The target was an NADPH-dependent FMN reductase-like domain-containing protein from Actinomycetes. Its binding site lay mostly on loops, with small contributions from helix and strand, and mixed charged, polar and nonpolar side chains.

Target sequence: MEILGIAGSLRAQSFNRRLLAAARHELPEDARLVVWDGLAAVPPFDEDAEDGPVPPAVAGLREAIGSATALLIATPEYNGSLPGQLKNALDWASRPHGAGVLTGKPVAVVGASPSPNGAALAQGDLLRVLATAGASVVGGPVAVGQAFRRFDEHDRLLDHDLREALGGVLAELVGRVVA

Starting binder, a nanobody numbered sequentially along its chain: EVQLVESGGGLVQPGGSLRLSCAASGRGFRIKDMAWYRQAPGKGRELVAGIDDGGSTEYADSVKGRFTISRDNAKNTLYLQMNSLRPEDTAVYYCAAEVVDSSIDQPEDFDWTAYWGQGTLVTVSS

Folding the sequences together gives this model.
């Protein structure tokens, strides 16, 4: 079983990329998480461009989502919501309407931020966006607040309750009952 | 630009004590979170202790009860009091701070930037 991970931040030292790395530690042995690195290259969504050649980054995104069993998105919070570049990628992936790669896709949302709220508002908006795009939302939110100090040297979450919450979301994604 | 300078490292016998300091210098910044990390030779970097701007603290299990983190917000200085030192505490200790430009009144998550010091060596040995 393959889970596709997308971090909403483009920063090299993204807490949300670290959160995806932490998710790998909580996966059962028969599941793996693959992180998609193409977010920065996705061009602005434009309905007029849909009739032309599919941009390479859009094709890559659709291939990655389409071939994965499930999707895990780790979002920061920019201006009280999800990053514009993440939203833009989802706008592309939602097309064609009702028949895009997000339609029926099992998805979960997690988030990390320097504030105590752990990107909670961004996660709420992202869950709403994914549901509207036709995805099957099965997990989240998980809010990792004060993220600066939440990870050990191997990108494992230090807080036991956060590790349990993340493990629960992953169990929902893989369709397994956590004992 | 923010600069972090650690001091107070050195050679100490097991059971001894050291106090590390980290001074943050620069203009026009505010500090939200500060932490001490350490890296032993051939090992990964690990969190030792953290403290936020309200004084809430957190410690690695390996140092609880022996180390105390504190900060002086007026001086932008971070401290680590290390007591009952053991040979396994031998490492380069790094100060880290999460800061924002003070002109930003209500900073968003992307406004915060992490800065790191160059480290100070602590050697615990007979």

All structures and effects on binding were computed, not measured. Each design was made from and compared with the template, the best design up to that point.

## Design 1

A97Y/D109N was expected to reduce affinity. In the binder's CDR3, Ala97 had only grazed target Phe148, while Asp109 had hydrogen-bonded to target Ser113 and rested against Pro114. Added bulk or lost charge may have been responsible, but the variant could not be placed reliably.

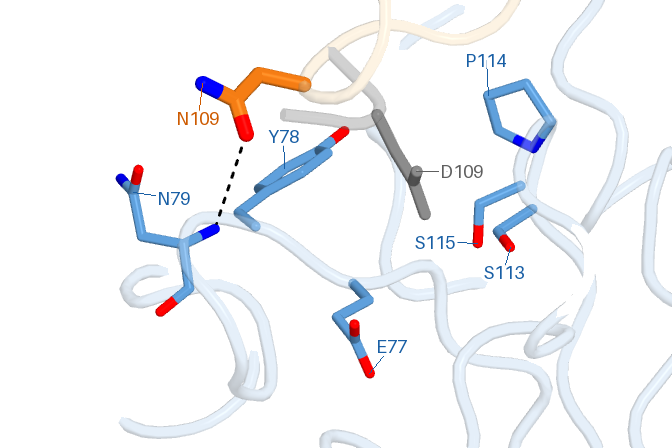
D109N beside target Ser113 and Pro114, with the old side chain gray, the new one orange and target residues blue. Throughout, dashed lines are the polar contacts of just the one model drawn; the text goes by what most predictions agree on, which may be fewer bonds.

## Design 2

A35K/S56R/D109A was also predicted to lower affinity. Binder Ala35 (CDR1) and Ser56 (CDR2) had lightly touched target Phe148 and Arg149, respectively. No dependable model emerged, but the new positive charges may have repelled Arg149, and alanine could not keep Asp109's side-chain hydrogen bond.

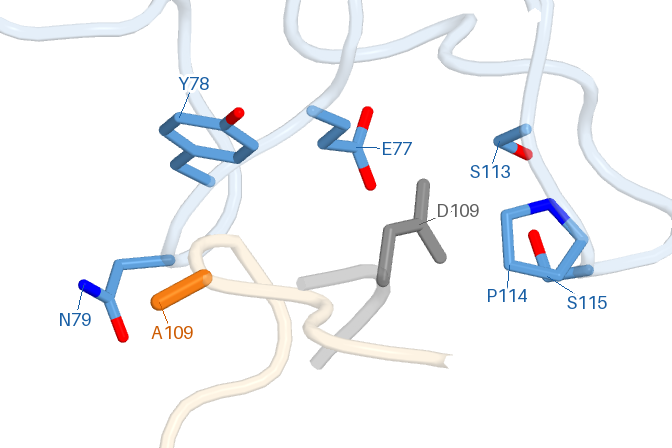
D109A, overlaid on the earlier design's pose, near target Ser113 and Pro114.

## Design 3

E108T/F110D was expected to enhance affinity, and this design became the template. In CDR3, Thr108 exchanged glutamate's hydrogen bond to the target Asn79 backbone for contact with Tyr78. Binder Phe110 had simply leaned on that tyrosine; aspartate kept the contact, hydrogen-bonded to target Ser9 and Tyr78, and bonded through its backbone to Arg11. Binder Asp109 also gained a bond to the target Glu77 backbone. A carboxylate plausibly suited these hydroxyls and the nearby arginine, although neither substitution was tested alone.

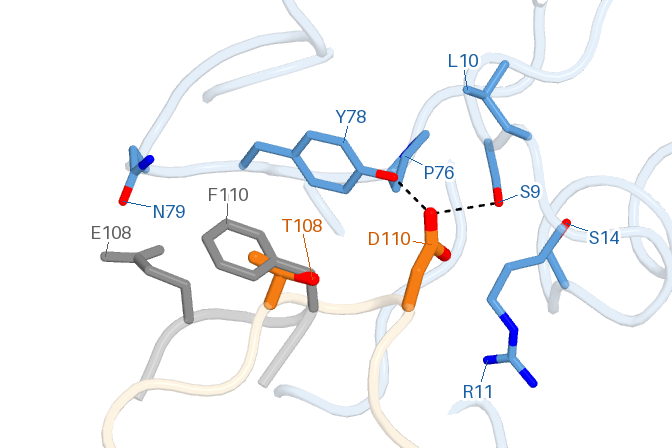
E108T/F110D among target Ser9, Arg11, Tyr78 and Asn79.

## Design 4

A large reduction in affinity was predicted for D52F/E58R/D109A. In CDR2, Asp52 had made little contact, but Glu58 had formed salt bridges with target Arg149 and Arg150. Charge reversal probably turned that attraction into repulsion, while binder position 109 again lost its carboxylate. The resulting geometry was uncertain.

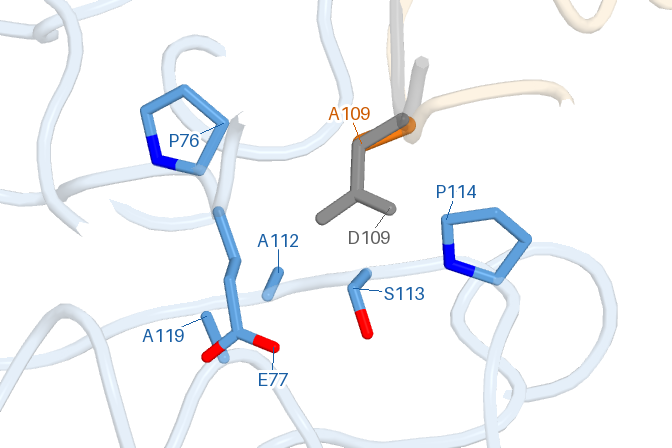
D109A near target Glu77, Ser113 and Pro114.

## Design 5

D33L/I51T/E58V was expected to reduce affinity sharply. Binder Asp33 (CDR1) and Glu58 had both paired with target Arg149, which binder Ile51 scarcely reached. With no reliable structure, the likeliest explanation was that nonpolar side chains could not replace those salt bridges.

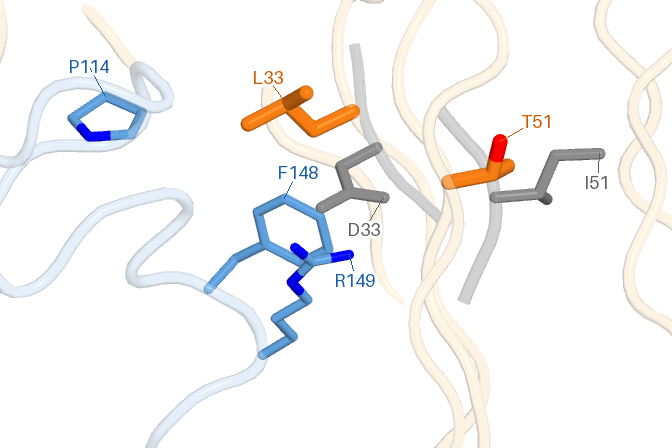
D33L and I51T near target Phe148 and Arg149.

## Design 6

E58D/E98L/W112F was expected to enhance affinity greatly, and all three substitutions were carried forward. The shorter Asp58 kept both salt bridges without glutamate's close approach to target Asp159, presumably easing repulsion. In CDR3, Glu98 had contacted target Phe148, whereas leucine also reached Phe15 and Pro114, a nonpolar group suited to a hydrocarbon side chain. Binder Phe112 preserved tryptophan's backbone bond to target Arg11 and its contact with Pro114. Elsewhere, binder Gly50 and Asp52 gained hydrogen bonds to target Arg149 and Gln146, respectively.

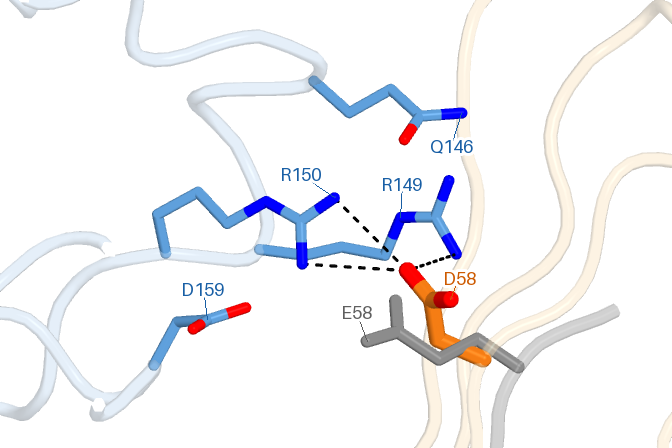
E58D with target Arg149, Arg150 and Asp159.

## Design 7

With G50N/D110N/F112Y, predicted affinity fell steeply. The variant had no trustworthy placement. A side chain at binder position 50 may have disturbed the backbone bond to target Arg149, and neutralizing binder Asp110 may have weakened its polar network; the role of the new tyrosine was unclear.

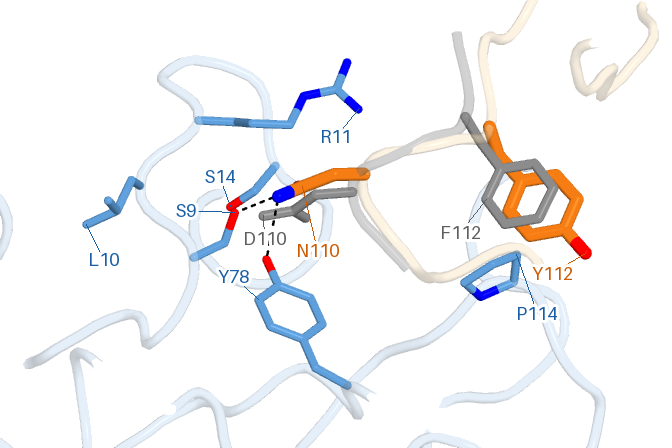
D110N and F112Y near target Ser9, Arg11, Tyr78 and Pro114.

## Design 8

D58E/L98F was expected to reduce affinity substantially. Binder Glu58 retained the salt bridges but again approached target Asp159. Phe98 met the same target residues as leucine, perhaps with a poorer fit. Binder Gly50 also lost its bond to target Arg149, and Asp109 no longer nestled against target Glu77.

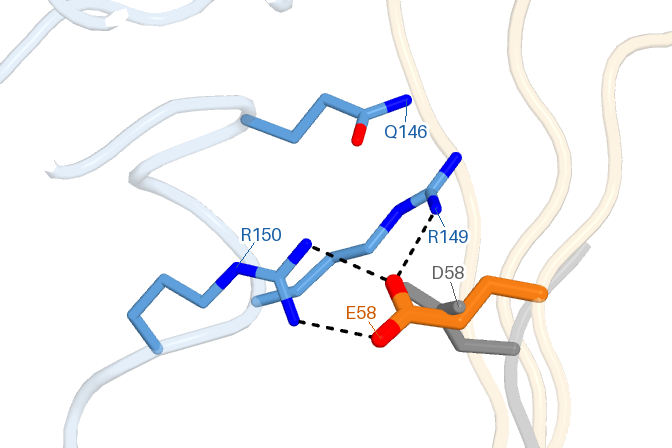
D58E beside target Arg149 and Arg150.

## Design 9

D33L/D52F/L98I brought a large predicted loss of affinity. It removed the binder carboxylates that had engaged target Arg149 and Gln146, and changed the side-chain branching against the nonpolar patch. Any of these could have mattered, and the new contacts could not be established.

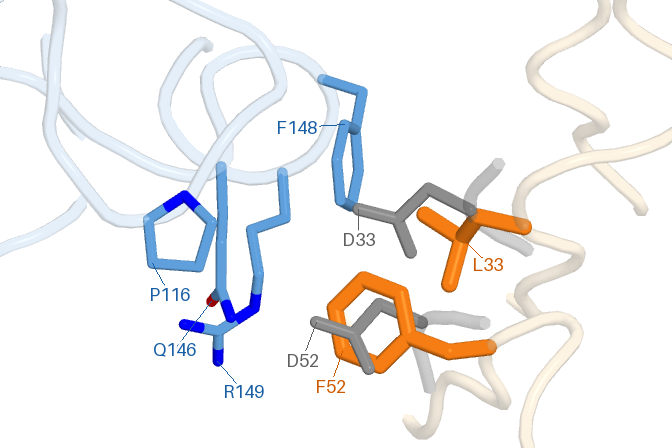
D33L and D52F near target Gln146, Phe148 and Arg149.

## Design 10

Reduced affinity was expected from T108G/F112W. Glycine gave up threonine's contact with target Tyr78 and merely brushed Glu77, while binder Trp112 reproduced phenylalanine's contacts. Binder Ala96 and Ala114 also lost contact with target Phe148, suggesting a looser interface.

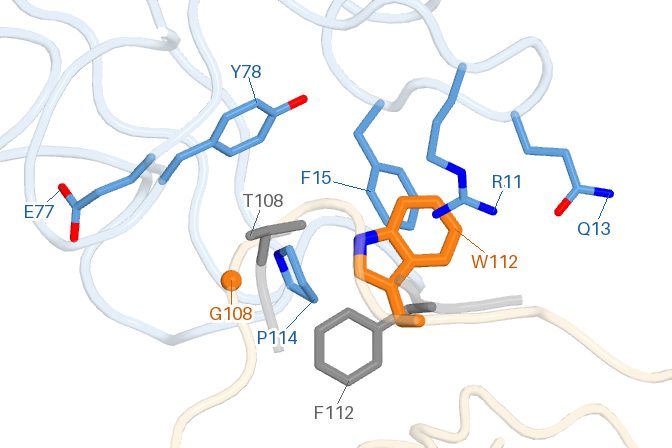
T108G/F112W with target Arg11, Tyr78 and Pro114.

## Design 11

S56H/D109W was predicted to reduce affinity markedly. Binder Ser56 had been peripheral, whereas Asp109 had bonded to target Glu77 and Ser113. A bulky indole probably could not reproduce that arrangement, though no convincing complex was obtained.

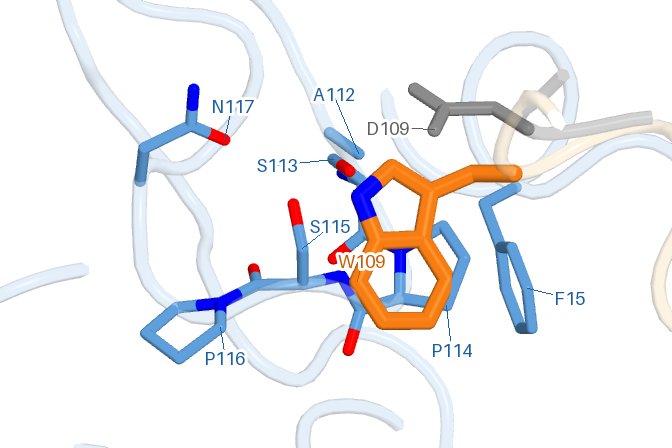
D109W, superimposed on the earlier design's pose, near target Phe15, Ser113 and Pro114.

## Design 12

For A35M/F112E, much lower affinity was expected. Binder Ala35 had lain against target Arg149, possibly leaving little room for methionine, and glutamate put a charge where binder Phe112 had covered target Pro114. Both explanations lacked a reliable model of the variant.

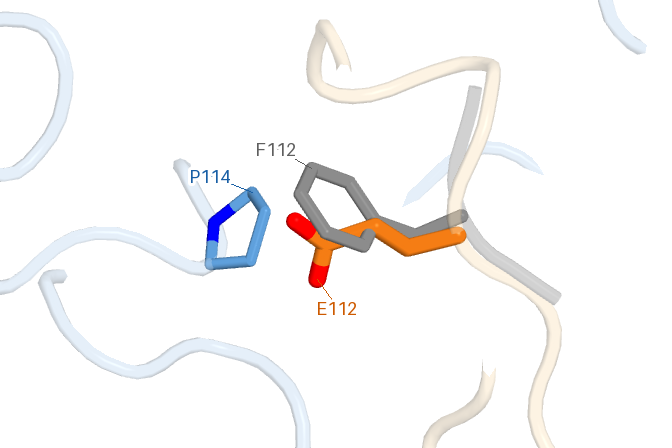
F112E beside target Pro114.

## Design 13

D109I/F112Y was expected to reduce affinity strongly. Binder Ile109 touched target Phe15, Pro76 and Pro114 but forfeited the hydrogen bonds to Glu77 and Ser113. Tyr112 stayed against Pro114 without the backbone bond to target Arg11, and binder Asp110 lost its packing against target Tyr78. The new nonpolar contacts apparently did not compensate.

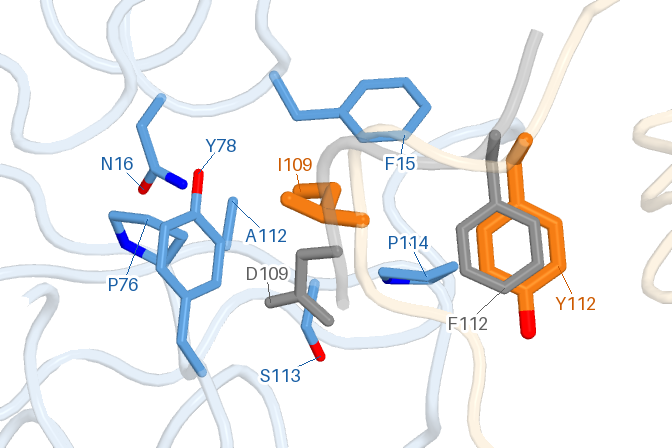
D109I/F112Y among target Phe15, Pro76, Ser113 and Pro114.

## Design 14

K32Y/T108D/D109E greatly reduced predicted affinity. Binder Lys32 (CDR1) had only skimmed target Pro114 and Ser115. In CDR3, an extra charge replaced the threonine beside target Tyr78, and glutamate may have been too long for Asp109's hydrogen bonds. The binding geometry remained unresolved.

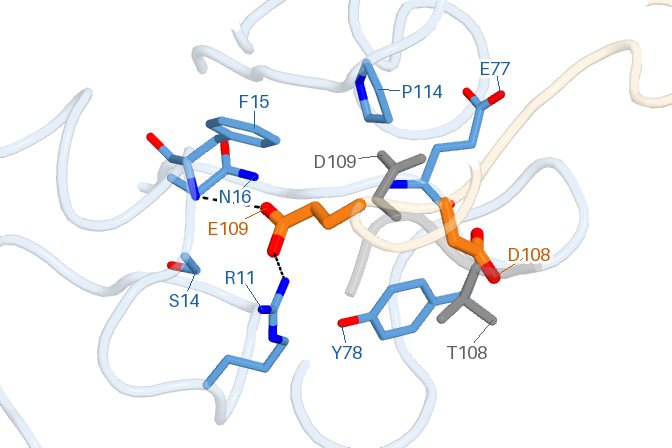
T108D and D109E near target Glu77, Tyr78 and Pro114.

## Design 15

F112W/A114E was expected to enhance affinity greatly, and both substitutions were kept. Binder Trp112 retained the backbone bond to target Arg11 but left Pro114 to lie against Arg11, Gln13 and Phe15. Binder Glu114, in CDR3, contacted target Phe148 as alanine had. New backbone hydrogen bonds linked binder Ser56 to target Arg149 and binder Asp109 to target Glu77, although binder Leu47 and Ala96 lost contacts. Tryptophan had not shifted this way in design 10, so its value probably depended on its neighbors; Glu114's own contact did not explain the gain.

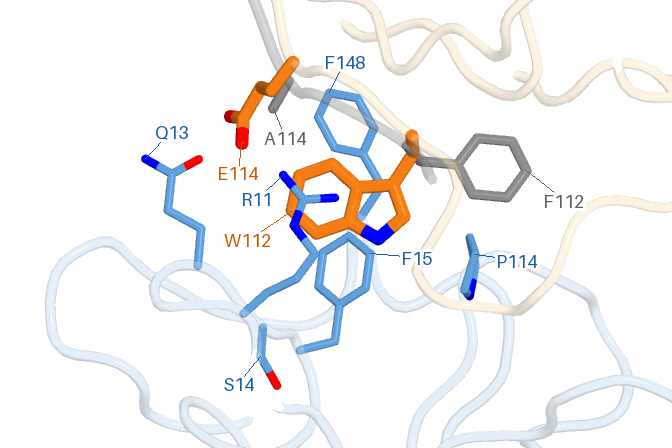
F112W/A114E with target Arg11, Gln13, Phe15 and Phe148.

## The preferred interface

Design 15 was the best overall, carrying E58D/E98L/E108T/F110D/A114E. Its interface was confidently modelled, and its predicted affinity was far above that of the start.

Final sequence: EVQLVESGGGLVQPGGSLRLSCAASGRGFRIKDMAWYRQAPGKGRELVAGIDDGGSTDYADSVKGRFTISRDNAKNTLYLQMNSLRPEDTAVYYCAALVVDSSIDQPTDDDWTEYWGQGTLVTVSS

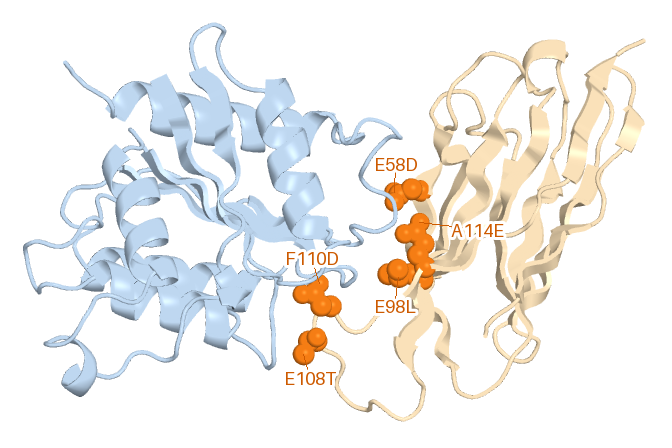
The final complex, with the target pale blue, the binder pale orange and side chains that differ from the start as orange spheres.

Because substitutions came in groups, preferences at single positions remained inferences. The predictions favored short acidic side chains at two polar regions: binder Asp33 and Asp58 at the target's Arg149/Arg150 pair, supported by Asp52 at target Gln146, and binder Asp109 and Asp110 among target Ser9, Arg11, Glu77, Tyr78 and Ser113. They also favored leucine at binder position 98 against target Phe15, Pro114 and Phe148, threonine at 108, and an aromatic ring at 112, best as tryptophan alongside Glu114.

They disfavored positive or nonpolar replacements for the acids facing the target's arginines, larger residues at binder positions 35 and 50, glutamate or tyrosine at 112, and every design that replaced Asp109.